The target is a DUF1643 domain-containing protein from Planococcaceae.

Target sequence: MFQSAKELETIFLTEGVFYRLLTNNVSHFCRSVAYIRRKGSFTDGTDALFVLLNPGKSLPVDGEDAIPFLTGEVDILPILPATPDNTMFQLMRLMERMEWNHVQIINLTDLRTGKFNEYLDGQKLMRTHRDSRHSIFSIDRYPELLDIVEGTDHIIAGWGTKQEITGAAEEAYTVLSELGEVTGIPYNKQPLYYHPFPWLRTKCIKWLDDMEEQLKGATKVV

Starting binder: MSAKELERRFKEALAELAEDYSRISSTFTNSSDRLEARREIFREFIRGYREYRRALRRAARRR

Here is the predicted structure of the unmutated complex.
């Protein structure tokens, strides 16, 4: 079954932690973590942590004006109700197959961009100005990362298969693999993993089928 | 030891690891060695952070 977005919105709530990062006098929209929760569920743990490339189109329900400027540490910012995006609908479809109630999403970068070239430009800009706050994999954010990963049963990588991200993917894989088994649909022998939302319906269904098969054989993170 | 002092000591230890982290690119020239250095720093962070959390729990029980 491939549930519609309208159906999924009746079952799940989405939330996120958003901020504006001021780098070299330019403001950048960011999301540090997103949450997908089954309505009416009250579990304490996280069924899965997805590690993707960058935030998508999800925004606070109250709009961009609700997004605060970062003035301190990222992990003290409030959780806001948020609108789902197509990637989140794919994750909800997997949650239905796995009977999961709660998942979290982090990314190789907190910077919200649309096109891949914009992602690359954003990474170069942050390196140029030595601003690491956008990355949960930076050493200053290791407490946040460890707290998130230790709370989850599964670590699932889906940051994509573009060769240009190999360095960032290797850095993320290196630390995540110290905390548990990193799962996902691998691309060749490098630590690259197919993204959950390849847009075409048949490819979206294949990702769901392959993930369900893999996860039903996987050992939970301890 | 108070929770405030435990936090201060942990933040000092983290700052020392961050200094080592900042030297990875100048210390190692190939990507494999740089990744291994990042892994070593992360392992030291895990050890220290878990000890810090245990110490916080011990301090809370004494009060």
């Amino acid at each position: 079954m491939f549930q519609s977005a309208k159906e999924l919105e009746t079952i799940f709530l989405t939330e996120g932690v958003f901020y504006r990062l001021l780098t070299n006098n330019v403001s950048h929209f960011c999301r540090s973590v997103a949450y997908i929760r089954r309505k009416g569920s009250f579990t304490d743990g996280t069924d899965a942590l997805f590690v993707l490339l960058n935030p998508g189109k999800s925004l606070p329900v109250d709009g961009e004006d609700a997004i605060p400027f970062l003035t301190g540490e990222v992990d003290i910012l409030p959780i806001l109700p948020a609108t789902p995006d197509n990637t989140m609908f794919q994750l909800m479809r997997l949650m239905e197959r796995m009977e999961w109630n709660h998942v979290q999403i982090i990314n190789l970068t907190d910077l919200r961009t649309g096109k891949f070239n914009e992602y690359l430009d954003g990474q170069k800009l942050m390196r140029t100005h030595r601003d690491s706050r956008h990355s949960i994999f930076s050493i200053d954010r290791y407490p946040e990362l460890l707290d998130i990963v230790e709370g989850t049963d599964h670590i699932i990588a889906g940051w994509g298969t573009k060769q240009e991200i190999t360095g960032a993917a290797e850095e993320a894989y290196t630390v995540l693999s110290e905390l548990g088994e990193v799962t996902g649909i691998p691309y060749n022998k490098q630590p690259l993993y197919y993204h959950p939302f390849p847009w075409l319906r048949t490819k979206c269904i294949k990702w769901l089928d392959d993930m369900e098969e893999q996860l039903k054989g996987a050992t939970k993170v301890v | 030891m108070s929770a405030k002092e435990l936090e201060r000591r942990f933040k000092e230890a983290l700052a020392e690891l961050a200094e080592d982290y900042s030297r990875i690119s100048s210390t190692f020239t190939n990507s494999s060695d740089r990744l291994e250095a990042r892994r070593e720093i992360f392992r030291e962070f895990i050890r220290g952070y878990r000890e810090y959390r245990r110490a916080l729990r011990r301090a809370a029980r004494r009060r």

None of these binders has been made or tested, so every structure and outcome here is a prediction.

## L35M and R53A

What do L35M and R53A do to the binder's second helix? The candidate ranks lower than the parent sequence and has no reliable pose. L35 packs against target E170 and E171, while R53 forms salt bridges with target D147 and E150. Alanine cannot pair with those acids, though either mutation could be responsible.

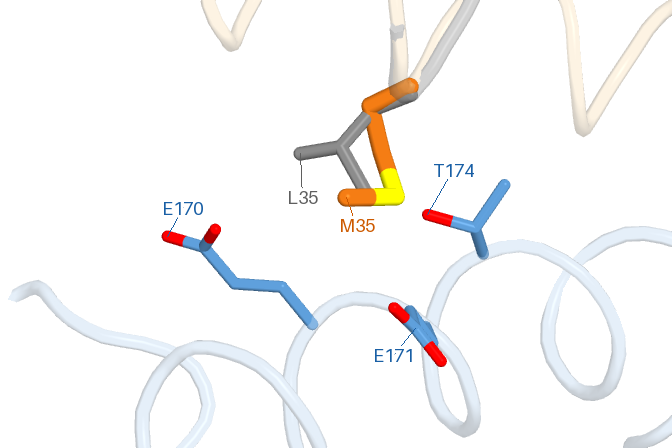
L35M beside target E170, E171 and T174, with the old side chain gray, the new one orange and target residues blue. Throughout, dashed lines are the polar contacts of just the one model drawn; the text follows the consensus of the predictions, so the two can differ.

## A18Y, R39N and R50N

How does the binder take A18Y, R39N and R50N? It is expected to be a much weaker binder, with no dependable placement. A18, in the first helix, touches target I139, while R39 and R50 pair with target E178 and E150. Neutral asparagines give up that attraction, and tyrosine may crowd alanine's spot.

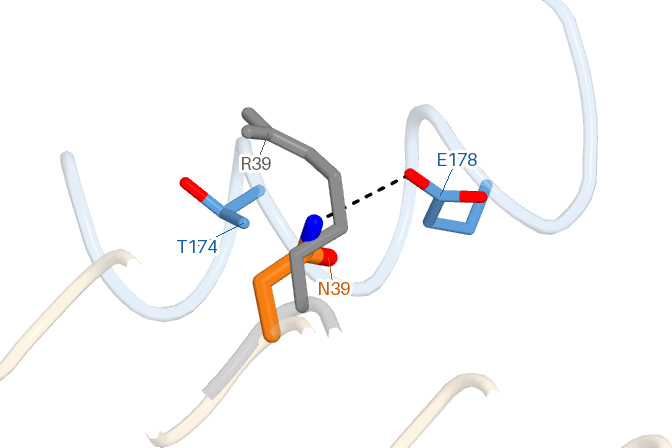
R39N with target T174 and E178.

## L35V and R43L

What about L35V with R43L? The pair is predicted to destabilize the complex, leaving the pose uncertain. Valine has less reach than L35 toward target E170 and E171, and leucine cannot replace R43's salt bridge to target E178. Either could matter.

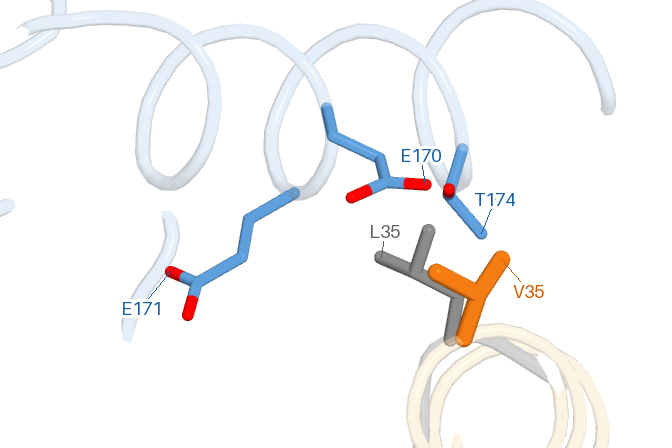
L35V with target E170, E171 and T174.

## R38H and F42L

Where do R38H and F42L lead? The candidate ranks far lower and cannot be placed confidently. R38 pairs with target E171, and F42 nestles among target Y142, L145, V175, E178 and L179. Leucine may fit that largely hydrophobic patch less well, but histidine's share is unknown.

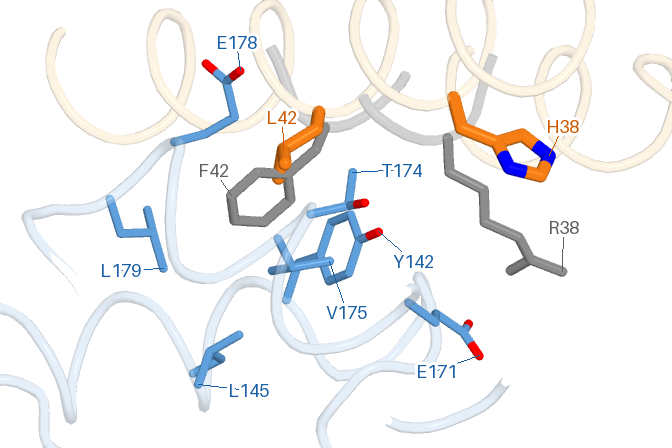
F42L and R38H with target Y142, L145, E171, T174, V175, E178 and L179.

## L35Q, R39Y and F42M

What happens with L35Q, R39Y and F42M? A much weaker binder is expected, without a trustworthy pose. Tyrosine removes R39's charge beside target E178, while flexible side chains replace the packing of L35 and F42. Their effects cannot be separated.

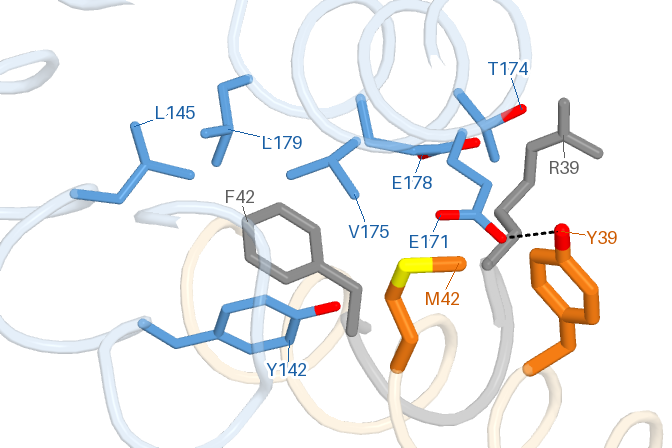
F42M and R39Y with target Y142, L145, E171, T174, V175, E178 and L179.

## F42N

What does F42N do alone? It is predicted to destabilize the complex, and no clear pose emerges. Small, polar asparagine is probably a poor partner for target Y142, V175 and L179, which the phenyl ring covers.

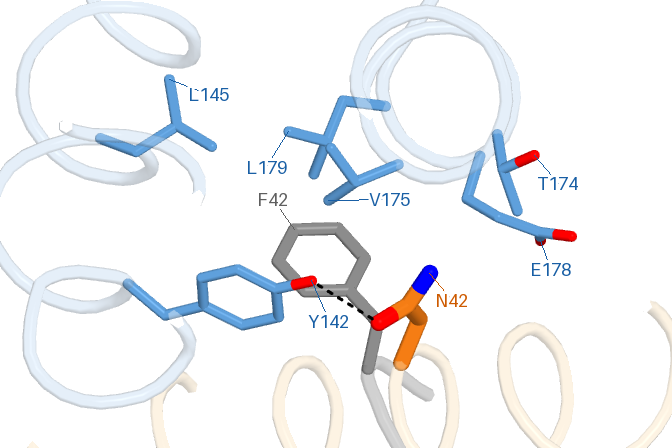
F42N with target Y142, L145, T174, V175, E178 and L179.

## F10M, A18M and F42Y

How do F10M, A18M and F42Y fare? They rank far below the parent sequence, with the placement unresolved. F10 loses the ring that rests on target P143, position 18 grows beside target I139, and position 42 brings a hydroxyl to its hydrophobic patch. Any of these might disturb the fit.

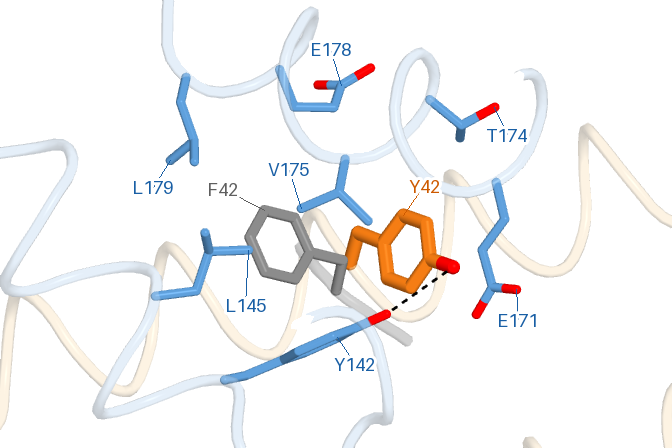
F42Y with target Y142, L145, E171, T174, V175, E178 and L179.

## R39Q, R43V and R53L

What follows from R39Q, R43V and R53L? The complex is predicted to be strongly destabilized, its geometry uncertain. R39 and R43 pair with target E178, and R53 with target D147 and E150. All the replacements are uncharged, suggesting that this acidic surface favors positive partners.

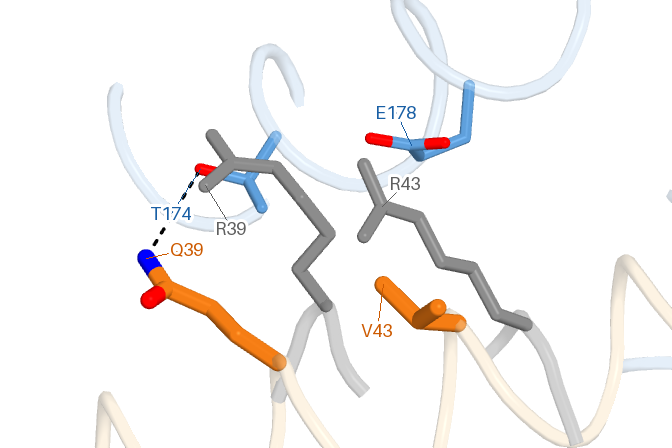
R39Q and R43V with target T174 and E178.

## F42I and R53K

Do F42I and R53K change the picture? The candidate ranks about level, so the parent sequence stays. I42 holds target Y142, V175 and E178, trading L145 and L179 for T174. K53 pairs with target D147 but not E150. Binder L35's packing and R38's salt bridge also disappear, yet retaining hydrophobicity at 42 and charge at 53 seems sufficient here.

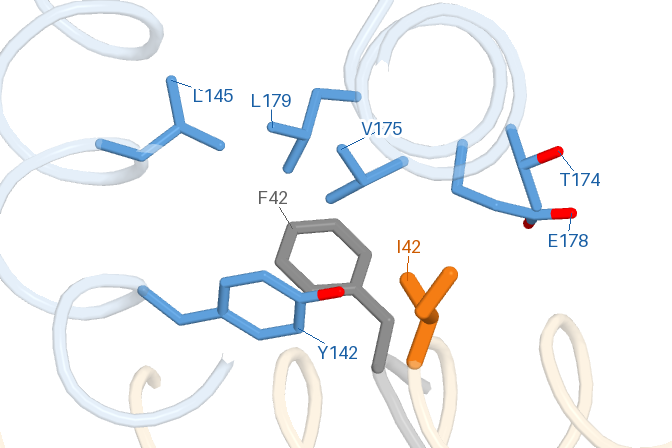
F42I with target Y142, L145, T174, V175, E178 and L179.

## R38L and F45Y

What is the effect of R38L with F45Y? This is expected to be a weaker binder. L38 loses the salt bridge but packs on target E171, T174 and V175, and Y45 keeps target Y142, P143 and L146. However, binder F10 and Y49 slip off target P143, and Y49 stops packing on D147. The added hydroxyl may unsettle its neighbors, though neither mutation is isolated.

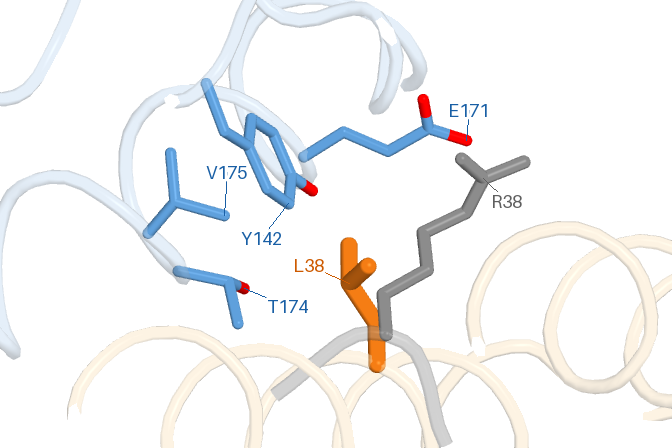
R38L with target Y142, E171, T174 and V175.

## R38I

And R38I by itself? It is expected to be a much stronger binder and becomes the parent sequence. I38 still packs on target E171 without the salt bridge, while binder Y21 leaves target I139 and now hydrogen-bonds to E171. The contacts do not explain so large a gain; perhaps isoleucine's compact, branched shape suits the spot.

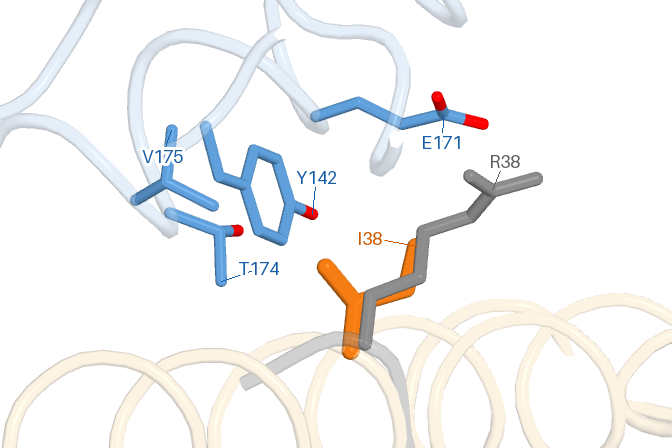
R38I with target Y142, E171, T174 and V175.

## Y21F, S22Y and T27K

What comes of Y21F, S22Y and T27K? Together they are predicted to stabilize the complex, and all are carried forward. F21 gives up the hydrogen bond to target E171 and packs on I139. Y22 only grazes target S132, and position 27 still makes no lasting contact. Binder L14 gains target I139 and D140, and binder R34 pairs with E171, although binder I46 leaves target L179. Better coverage of hydrophobic I139 may help.

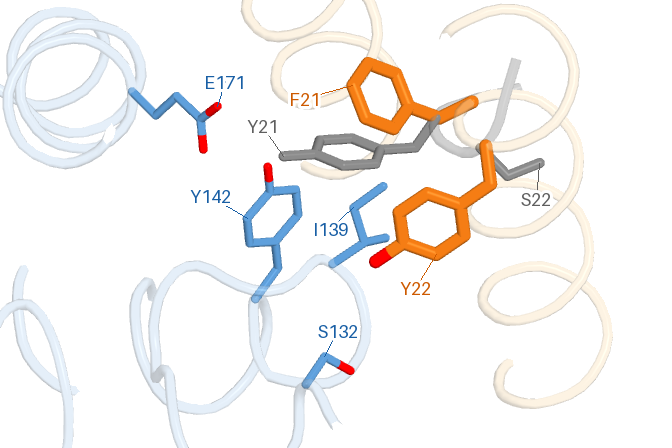
Y21F and S22Y with target S132, I139, Y142 and E171.

## R34H and Y49I

How does the binder respond to R34H and Y49I? It ranks far lower, with no convincing pose. Mostly neutral histidine is a poor substitute in R34's salt bridge to target E171. Y49 lies against target P143, L146 and D147 and hydrogen-bonds to D147, a bond isoleucine cannot make. Both losses may contribute.

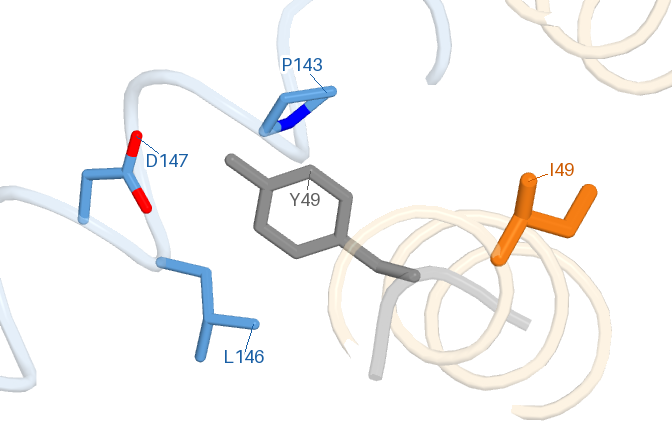
Y49I laid onto the parent sequence's pose, with target P143, L146 and D147.

## L14M, R34N and L35H

What about L14M, R34N and L35H? A far weaker binder is predicted, and its position is unclear. Asparagine removes R34's charge beside target E171, histidine makes the neighboring L35 site more polar, and methionine reshapes L14's packing on target I139, D140 and P143. No single cause can be assigned.

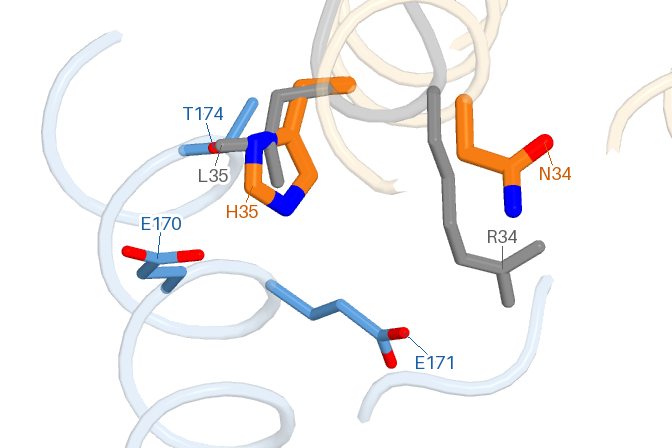
L35H and R34N with target E170, E171 and T174.

## E40K and I41Y

Where do E40K and I41Y leave the design? The candidate ranks higher and becomes the parent sequence. Y41 packs on target I139, as I41 did. Binder L17 and Y22 join it there, and Y22 hydrogen-bonds to target D140, while binder L14 loses both residues and F42 loses target L145. Position 40 has no steady contact either way, but lysine may suit the acidic surface from a distance.

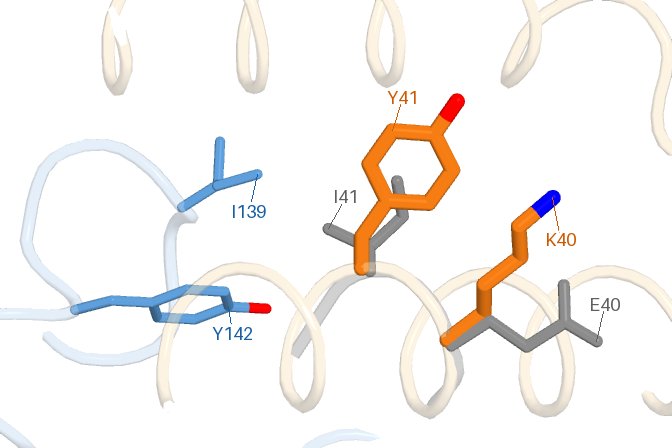
I41Y and E40K with target I139 and Y142.

## L14F, F42I and R58A

What do L14F, F42I and R58A bring? Predicted binding is essentially unchanged, and the parent sequence is kept. F14 extends from target P143 to I139 and D140, but binder F10 and L17 lose their contacts. I42 keeps target Y142, V175 and E178 while dropping L179, and position 58 stays out of contact. Gains and losses may cancel.

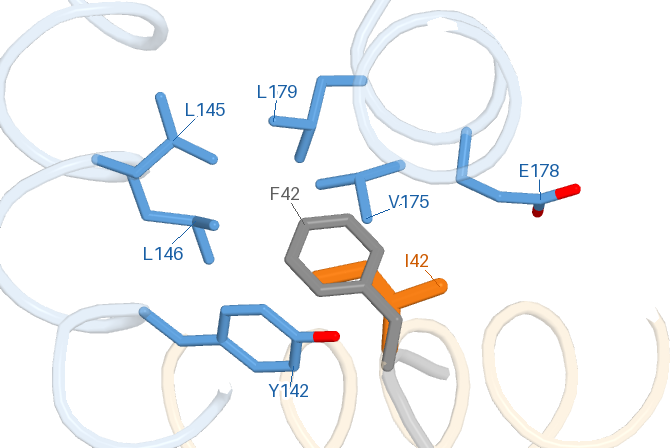
F42I with target Y142, L145, L146, V175, E178 and L179.

## A13S, L14F and G48A

How does L14F fare alongside A13S and G48A? This combination ranks lower. F14 adds target I139, D140 and Y142 to P143, but binder L17 leaves I139 and binder R50 loses its salt bridge to target E150. Positions 13 and 48 make no steady target contact before or after, so any effect of theirs is probably indirect.

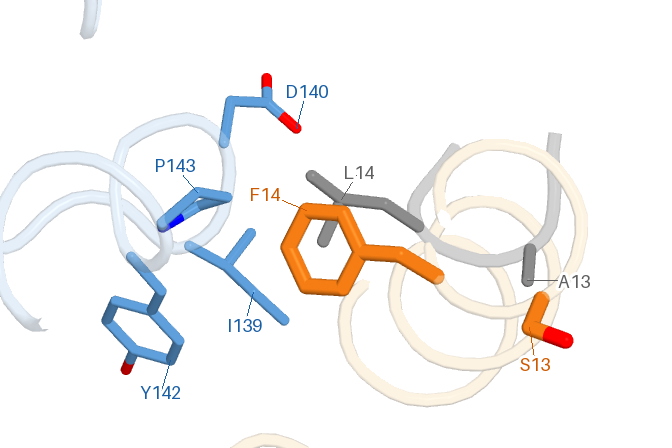
L14F and A13S with target I139, D140, Y142 and P143.

## R34L and F42I

What happens when R34L accompanies F42I? The complex is predicted to be greatly destabilized, with no reliable pose. Position 42 loses its ring over target Y142, V175, E178 and L179, but isoleucine was tolerated there in other combinations. Suspicion therefore falls on losing R34's salt bridge to target E171.

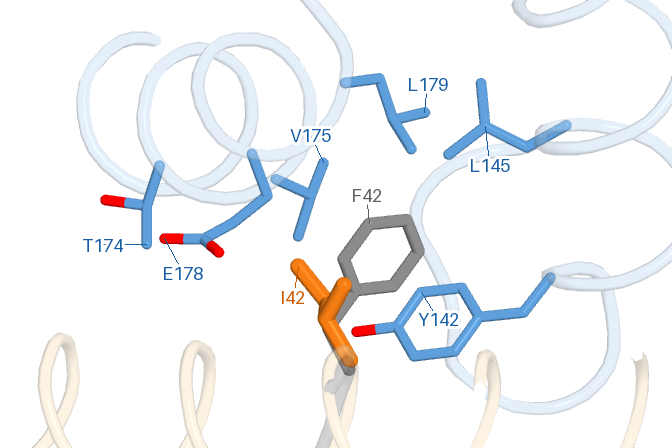
F42I laid onto the parent sequence's pose, with target Y142, L145, T174, V175, E178 and L179.

## What the predictions favor

The best design carries Y21F, S22Y, T27K, R38I, E40K and I41Y. It ranks far above the start, with a confidently modelled interface.

Final binder: MSAKELERRFKEALAELAEDFYRISSKFTNSSDRLEAIRKYFREFIRGYREYRRALRRAARRR

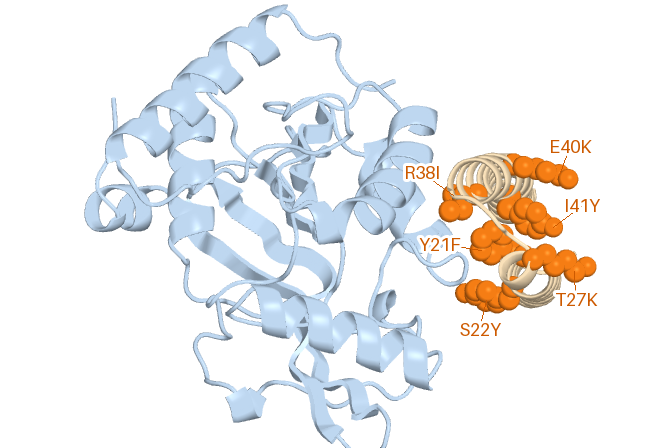
The final complex, with the target pale blue, the binder pale orange and side chains that differ from the start as orange spheres.

The predictions favor a hydrophobic center. Binder F42 covers target Y142, V175 and L179, while F45 and Y49 cover P143 and L146, with Y49's hydroxyl reaching D147. Binder F10 and L14 also rest on P143, and L17, A18, F21, Y22 and Y41 surround target I139. Beside target E171, isoleucine at binder position 38 is the only gain traced to a single mutation.

Around this center, they favor positive side chains facing the target's acids: K11 with E73, R34 with E171, R39 and R43 with E178, R50 with E150, and R53 with D147.

Avoid a small polar residue at 42, where only isoleucine appears in candidates that match phenylalanine. Neutralizing those arginines, enlarging A18 and replacing L35 or Y49 also look unfavorable, although that evidence comes entirely from combined mutations.